User: A tyrosine on one of the target's helices lies among acidic side chains, facing an antibody Fv. The target is a carboxymuconolactone decarboxylase family protein from the Vibrio harveyi group.

Target sequence: MKEFGSLSERQRELISLNVANYNQCHYCVSGHTFSAKRIGLTLEECSDAQRGIAEDSGEQAMLFLSRTILERKGNISQDDIELAFYNGLTENQIIQVCAWTALNTFSNWVNNITKPKIDFPKIDII

Starting Fv: VH: EVQLVESGGGLIQPGGSLRLSCAASGLTFSRYFMSWVRQAPGKGLEWVSVIWSSGKSYYADSVKGRFTISRDNSKNTLYLQMNSLRAEDTAVYYCARKNRNDSSWGQGTLVTVSS VL: DIQMTQSPSSLSASVGDRVTITCQASQDIGNNLNWYQQKPGKAPKLLIYDVSKLHTGVPSRFSGSGSGTDFTFTISSLQPEDIATYYCQQQDMDSSTFGQGTRLEIK

The two are predicted to dock like this:
């Protein structure tokens, strides 16, 4: 969406898969794998994203930052910010990684509570 | 286009002090890590120091306690204060922008430490 | 400190030859390995970062490989303009170490 214009659609899907894995949302992992494949991501890229792994160093930094935000409940250090800068993220991208992480966490919790039927191919949480 | 221009090199006696400057243009200076790398005549590259965008700094063991890296983001300028200079500090000193996937270098300034 | 041992220290090859330079780290450095080219009288130029990724504008004849402690830099078909000294570099946010360099000459 326009609010996340500093993150590509690919980057958003990678973060969504990482966050869904962290929050253990089976519906979300399956749904995001389905949508990621439609935009050209491979199953290997999707399973790597669940593990917090990406081939591109900037995307790797986005996944690492997202996981750090979750683990520390948003209380990230200046050193974490400097790591993101070192790996080429802009200030706008750092804020958008945080926002996308929060949005996906909300979605993961809603789906974990409501347990909707998985009506796309089932993908295991890794 | 990124341009980095070092200055302040020259001849100094052992035990003396010298301050190098690096004027930066063509970049958002305050966002980048900046570093100094030196090369003794006829020798290889040796990393000297890095300063983060926040101002946090780190040094090679060979210069720790004698050299101080600093930056003035309002002037787009990187500095290296060199104290207690020794003959083995003789080198061309390069200023460099440092990122994981990119690097831009100046042309260097020569520091000669000799009696 | 991490030590980077580069080999060979000098090398002569003919135009069109495949050239290989190796670099060994004193401990596992993951993928934090870069390769630089320095031509006489010039500042160093980044060729390869993160082991195998070409920096913008670098010709495809340059490549890198390896992992952990053992890394290789390759020029697939040597060109006259490739006369230079090549350095591997371990690089992290707070530190860096260069290999001692490999001087490449054309026969």
């Amino acid at each position: 969406m326009k609010e996340f214009g500093s993150l590509s659609e690919r980057q958003r899907e990678l973060i969504s898969l990482n966050v869904a894995n962290y929050n253990q949302c089976h519906y979300c992992v399956s749904g995001h794998t389905f949508s990621a494949k439609r935009i050209g991501l491979t199953l290997e890229e999707c399973s790597d994203a669940q593990r917090g792994i990406a081939e591109d160093s900037g995307e790797q930094a986005m996944l690492f930052l997202s996981r750090t935000i979750l683990e520390r409940k948003g209380n990230i250090s200046q050193d974490d910010i400097e790591l993101a800068f070192y790996n080429g993220l802009t200030e706008n991208q750092i804020i958008q990684v945080c926002a996308w992480t929060a949005l996906n966490t909300f979605s993961n919790w809603v789906n974990n509570i409501t347990k909707p039927k998985i009506d796309f191919p089932k993908i295991d949480i890794i | 286009e990124v341009q980095l221009v070092e200055s302040g090199g020259g001849l100094i006696q052992p035990g003396g002090s010298l301050r190098l400057s690096c004027a930066a243009s063509g970049l958002t200076f305050s966002r980048y890590f900046m570093s100094w790398v030196r090369q003794a005549p006829g020798k290889g590259l040796e990393w000297v120091s890095v300063i983060w965008s926040s101002g946090k700094s780190y040094y090679a063991d060979s210069v720790k306690g004698r050299f101080t890296i600093s930056r003035d983001n309002s002037k787009n300028t990187l500095y290296l204060q060199m104290n207690s200079l020794r003959a083995e500090d003789t080198a061309v000193y390069y200023c460099a922008r440092k990122n994981r996937n990119d690097s831009s270098w100046g042309q260097g300034t020569l520091v000669t430490v000799s009696s | 400190d991490i030590q980077m041992t580069q080999s060979p220290s000098s090398l002569s090859a003919s135009v069109g030859d495949r050239v290989t330079i190796t670099c060994q780290a004193s401990q596992d450095i993951g993928n934090n390995l870069n390769w630089y080219q320095q031509k006489p009288g010039k500042a160093p130029k980044l060729l390869i970062y993160d082991v195998s990724k070409l920096h913008t504008g670098v010709p495809s004849r340059f490549s890198g490989s390896g992992s952990g402690t053992d890394f290789t830099f390759t020029i697939s078909s040597l060109q006259p303009e490739d006369i230079a000294t090549y350095y591997c570099q371990q690089q992290d946010m707070d530190s860096s170490t260069f290999g001692q360099g490999t001087r490449l000459e054309i026969k």

What is this site like?

Model: That tyrosine, Tyr86, shares a helical stretch with Asp79, Glu82, Phe85 and Asn87, and a short loop leads on to Glu91. Numbering is sequential along each chain, and binder residues are marked VH or VL. All structures and binding effects here are computational predictions, not laboratory measurements. Each variant is compared with the reference, the best design so far.

User: VH Ser53 hydrogen-bonds to Glu82, while VH Arg100 lies against Tyr86 and hydrogen-bonds to its backbone and to Asn87. Might VH Ser53→Tyr/Arg100→Leu be expected to bind more poorly?

Model: Yes, far poorer binding is expected, and the complex cannot be modelled reliably. Tyrosine may crowd Glu82, and leucine has no polar side chain for Asn87, but neither mutation can be blamed alone.

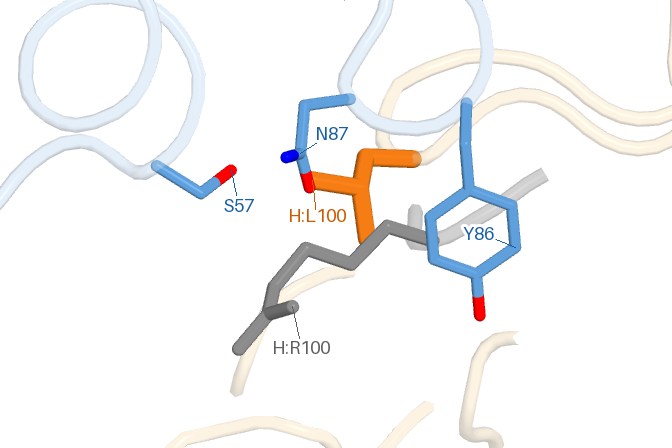
VH Arg100→Leu beside Ser57, Tyr86 and Asn87, with the old side chain gray, the new one orange and target residues blue. These views use one predicted model apiece and draw its polar contacts as dashes; the text goes by what most predictions agree on, which may be fewer bonds.

User: VH Ser30 has no lasting target contact, and VL Asp92 only grazes Tyr86. With VH Ser30→Arg/VL Asp92→Thr, would the binder hold on more firmly?

Model: Yes, more firmly, by prediction, and this becomes the reference. VH Arg30 forms a salt bridge with Glu91, while VL Thr92 still just brushes Tyr86. Both mutations make the binder less negative, which plausibly suits an acidic site, though their shares cannot be separated.

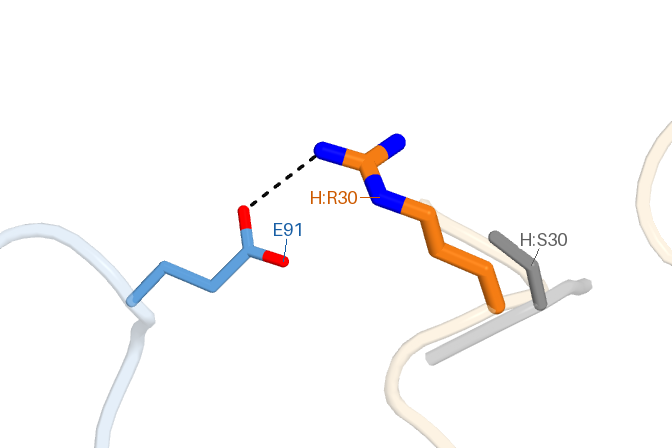
VH Ser30→Arg with the target's Glu91.

User: VH Ser53, in CDR-H2, bonds to Glu82 through both backbone and side chain. Does Ser53→Gly compromise recognition?

Model: No, predicted recognition improves, so the glycine is carried forward. The backbone bond survives, VH Ser54 gains contact with Gln78, and VH Lys98 eases off Tyr86. The hydroxyl seems dispensable, and glycine may let the loop settle more comfortably around Glu82.

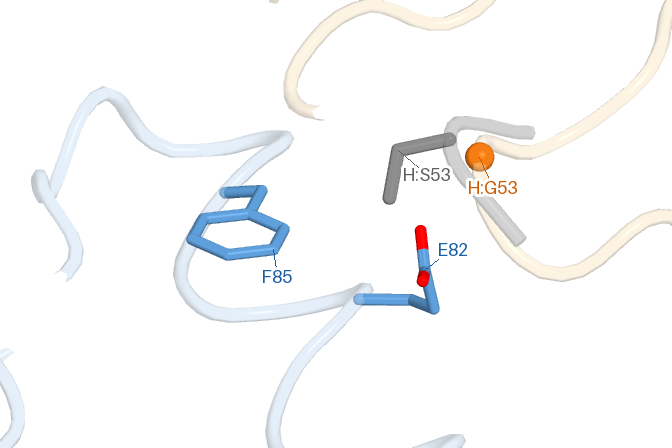
VH Ser53→Gly with the target's Glu82 and Phe85.

User: VH Arg100, in CDR-H3, has its backbone bond and packing with Tyr86, plus the hydrogen bond to Asn87. Is Arg100→Met predicted to strengthen or weaken binding?

Model: It is predicted to weaken it, so arginine stays. Methionine keeps the Tyr86 contacts and touches the target's Ser57, but the Asn87 bond goes, as does a salt bridge from VH Arg31 to Glu91. Nonpolar packing apparently cannot make up for those losses.

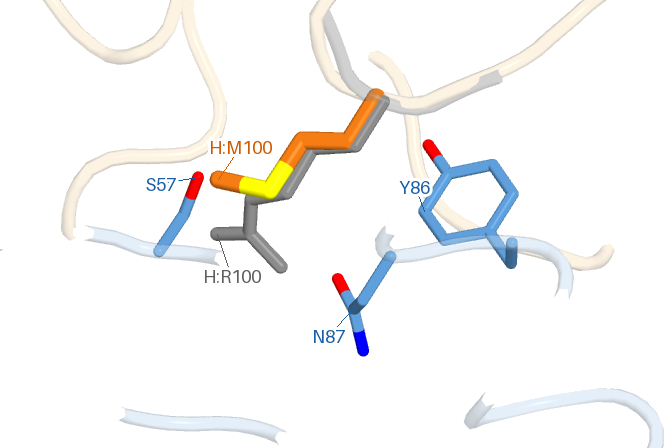
VH Arg100→Met with the target's Ser57, Tyr86 and Asn87.

User: VH Phe33 rests against Glu82 and Tyr86. Phe33→Asn: good idea or bad idea for binding?

Model: Bad idea; predicted binding drops sharply, and no dependable bound arrangement emerges. The ring spans two residues a helical turn apart, a surface that small, polar asparagine probably cannot cover.

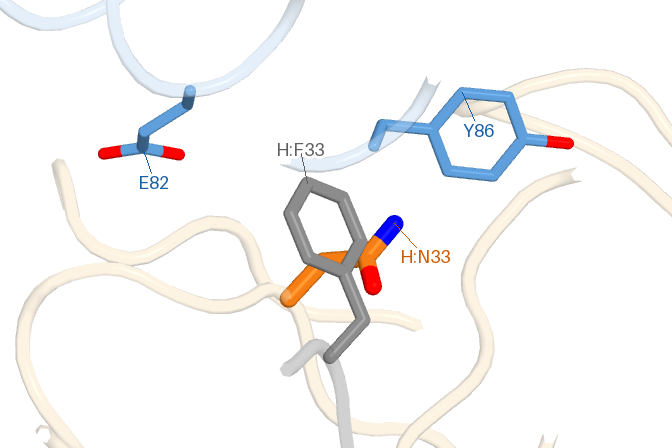
VH Phe33→Asn with the target's Glu82 and Tyr86.

User: VH Ser54 touches Gln78 and Glu82, with a backbone bond to the latter. Might Ser54→Thr be expected to bind more poorly?

Model: Yes, poorer binding is expected. Threonine touches both residues, but VH positions 53 and 54 each lose their backbone bond to Glu82. Its branched side chain may nudge the loop out of the shape that holds the carboxylate.

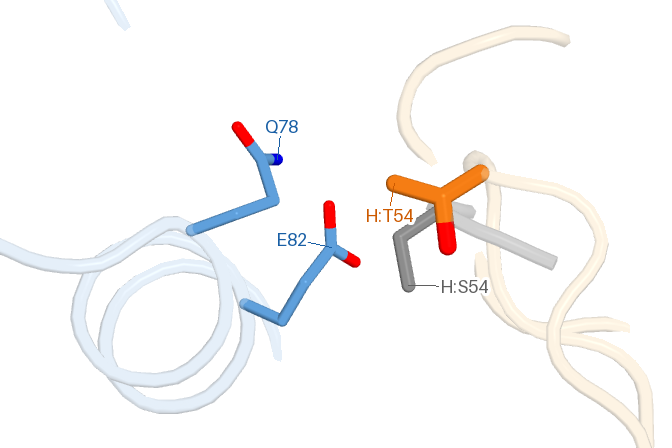
VH Ser54→Thr with the target's Gln78 and Glu82.

User: Back to VH Arg100, which engages Tyr86 and Asn87. Would Arg100→Val give a firmer hold?

Model: No, the modelled hold is less firm. Valine retains the backbone bond to Tyr86 and lies against both residues, but cannot hydrogen-bond to Asn87 through its side chain. Methionine lacks that bond too, which suggests it matters.

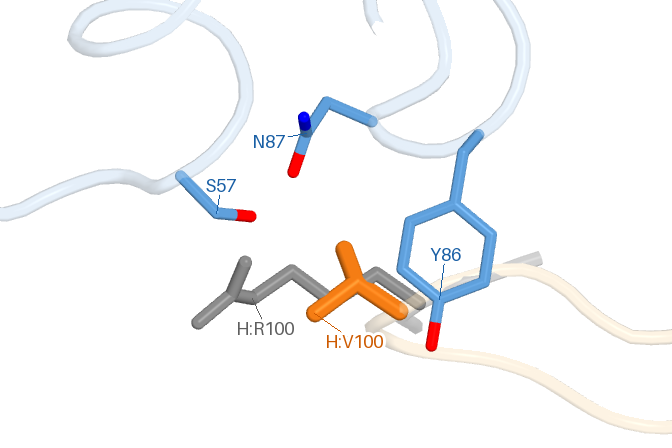
VH Arg100→Val with the target's Ser57, Tyr86 and Asn87.

User: VH Asn99 sits against Tyr86 in the reference. Does Asn99→Asp compromise recognition?

Model: Yes, predicted recognition is severely compromised, leaving no trustworthy model of the complex. The shape hardly changes, so chemistry is the likely cause: aspartate trades a hydrogen-bond donor for a negative charge near a helix end, where backbone carbonyls are exposed.

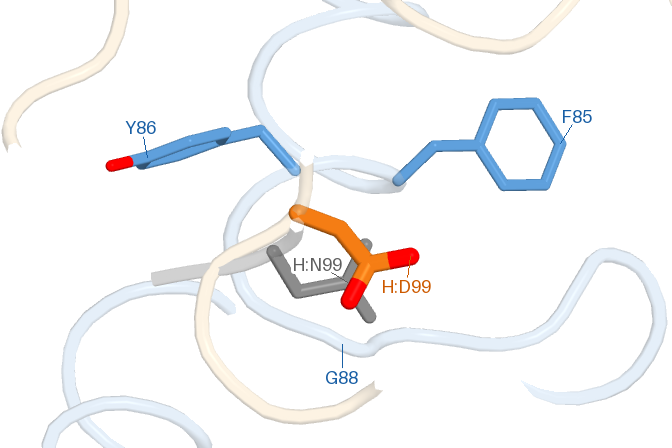
VH Asn99→Asp with the target's Phe85, Tyr86 and Gly88.

User: VH Arg31, in CDR-H1, lies along Phe85, Thr90 and Glu91 and forms a salt bridge with that glutamate. Is Arg31→Lys predicted to strengthen or weaken binding?

Model: It is predicted to weaken it. Lysine keeps only the Phe85 contact. Positive charge alone seems insufficient, and arginine's reach and broad, flat tip probably let it pack and pair at once.

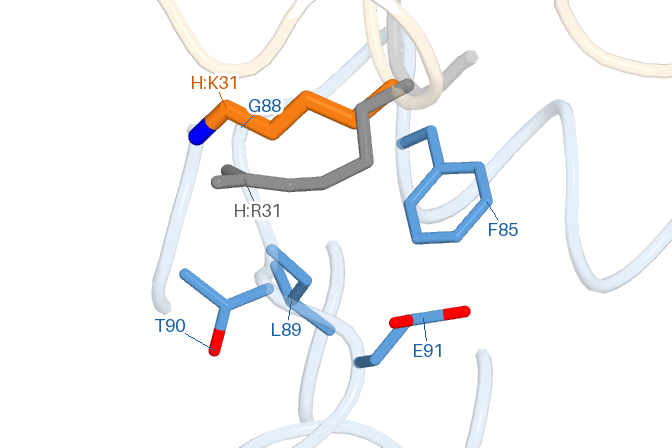
VH Arg31→Lys with the target's Phe85, Thr90 and Glu91.

User: VH Ser54 again, with its Gln78 contact and backbone bond to Glu82. Is Ser54→Arg a good or a bad idea?

Model: A bad one; computed binding drops. Arginine preserves the same contacts, so they do not explain the decline. It gains no salt bridge, and with threonine also faring worse, a small side chain may simply fit best.

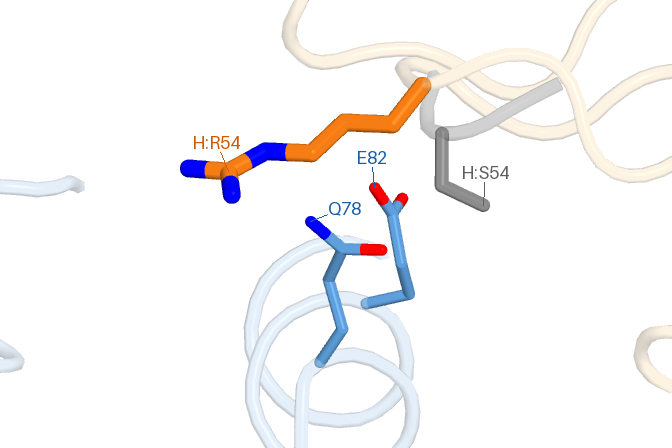
VH Ser54→Arg with the target's Gln78 and Glu82.

User: VH Phe33 covers Glu82 and Tyr86, and the VH Gly53 backbone bonds to Glu82. Might Phe33→Lys/Gly53→Pro be expected to bind more poorly?

Model: Yes, much poorer binding is expected, with no convincing placement on the target. Lysine removes the aromatic face, and proline has no backbone NH to offer Glu82. Either could be responsible.

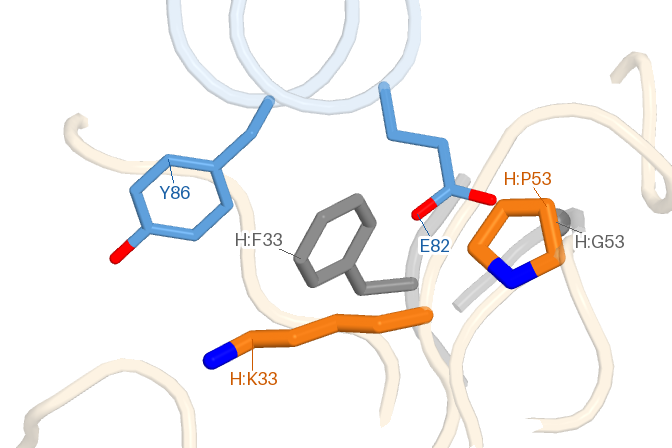
VH Phe33→Lys/Gly53→Pro with the target's Glu82 and Tyr86.

User: VH Lys98 now makes only glancing contact with Tyr86. With Lys98→Gln, would the binder hold on more firmly?

Model: Yes, a firmer hold is predicted, making this the new reference. Glutamine is just as marginal a contact, but neighboring VH Asn99 gains a hydrogen bond to the Phe85 backbone, while VH Ser54 loses touch with Gln78. The benefit looks indirect, perhaps through a better-seated CDR-H3.

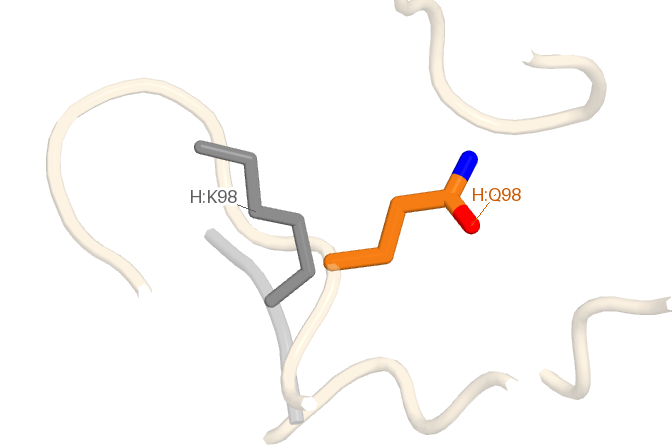
VH Lys98→Gln, with no target residue near enough to be drawn.

User: VH Arg100 now touches Ser57, Tyr86 and Asn87, bonding to the last two. Does Arg100→Ser compromise recognition?

Model: No, predicted recognition is about the same, and the reference keeps arginine. Serine gives up Ser57 but retains both bonds and adds another to the Tyr86 backbone, while VH Arg30 comes against Phe85. Set beside methionine and valine, this suggests that hydrogen bonding counts for more here than length or charge.

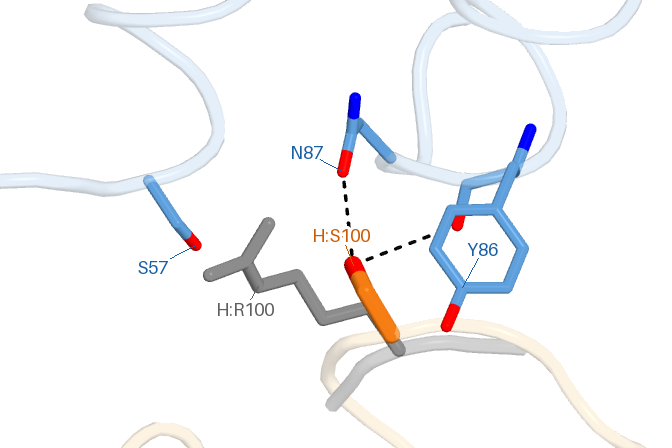
VH Arg100→Ser with the target's Ser57, Tyr86 and Asn87.

User: VH Arg31 still spans Phe85, Thr90 and Glu91, salt bridge included. Is Arg31→Ile predicted to strengthen or weaken binding?

Model: It is predicted to weaken it. Isoleucine touches Phe85 and Glu91 but, like lysine, loses Thr90 and the salt bridge. Hydrophobic contact seems to do only part of arginine's job.

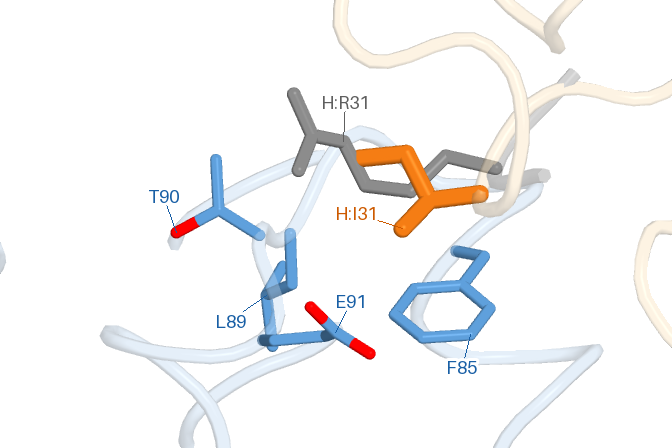
VH Arg31→Ile with the target's Phe85, Thr90 and Glu91.

User: VH Phe33 meets Glu82 and Tyr86, and VL Met93, in CDR-L3, nestles against both as well as Leu83. VH Phe33→Tyr/VL Met93→Phe: good idea or bad?

Model: Bad idea; predicted binding falls steeply. VH Tyr33 keeps only Tyr86, which VL Phe93 scarcely reaches, and VH Arg31 loses Thr90 and Glu91. A new hydrogen bond from VH Arg100 to Ser57 and a salt bridge from VL Lys53 to Asp56 do not compensate. The bulkier pair may shift the Fv on the helix, though neither mutation is tested alone.

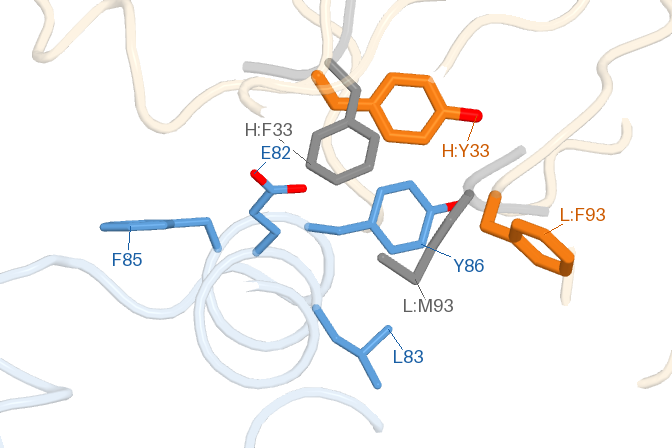
VH Phe33→Tyr/VL Met93→Phe with the target's Glu82, Leu83, Phe85 and Tyr86.

User: Which design comes out best overall?

Model: The one carrying VH Ser30→Arg/Ser53→Gly/Lys98→Gln/VL Asp92→Thr. It is predicted to bind far better than the starting Fv, with a confidently modelled interface in which VH Arg30 pairs with Glu82 rather than Glu91.

Final sequence: VH: EVQLVESGGGLIQPGGSLRLSCAASGLTFRRYFMSWVRQAPGKGLEWVSVIWGSGKSYYADSVKGRFTISRDNSKNTLYLQMNSLRAEDTAVYYCARQNRNDSSWGQGTLVTVSS VL: DIQMTQSPSSLSASVGDRVTITCQASQDIGNNLNWYQQKPGKAPKLLIYDVSKLHTGVPSRFSGSGSGTDFTFTISSLQPEDIATYYCQQQTMDSSTFGQGTRLEIK

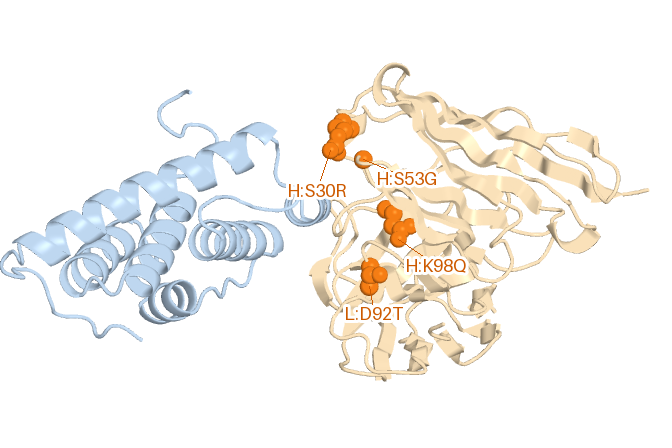
The final complex, with the target pale blue, the binder pale orange and side chains that differ from the start as orange spheres.

User: So what does this target want from a binder?

Model: The predictions favor enclosing Glu82 and Tyr86 with phenylalanine at VH 33 and methionine at VL 93, while small residues, glycine and serine at VH 53 and 54, present their backbone to Glu82. VH Trp52 and the salt bridge from VH Lys56 to Asp79 also contribute contacts, though neither is varied.

Toward the helix end, they favor arginine at VH 31 for Phe85, Thr90 and Glu91, neutral asparagine at VH 99 for the Phe85 backbone, and a hydrogen-bonding side chain, arginine or serine, at VH 100 for Asn87. Glutamine is preferred to lysine at VH 98, and arginine at VH 30 is favored together with threonine at VL 92.

They disfavor a negative charge at VH 99, nonpolar residues at VH 100, larger side chains at VH 54, and replacing VH Phe33 or Arg31. Despite the acidic surface, added positive charge does not reliably improve predicted binding; where it sits appears to matter more.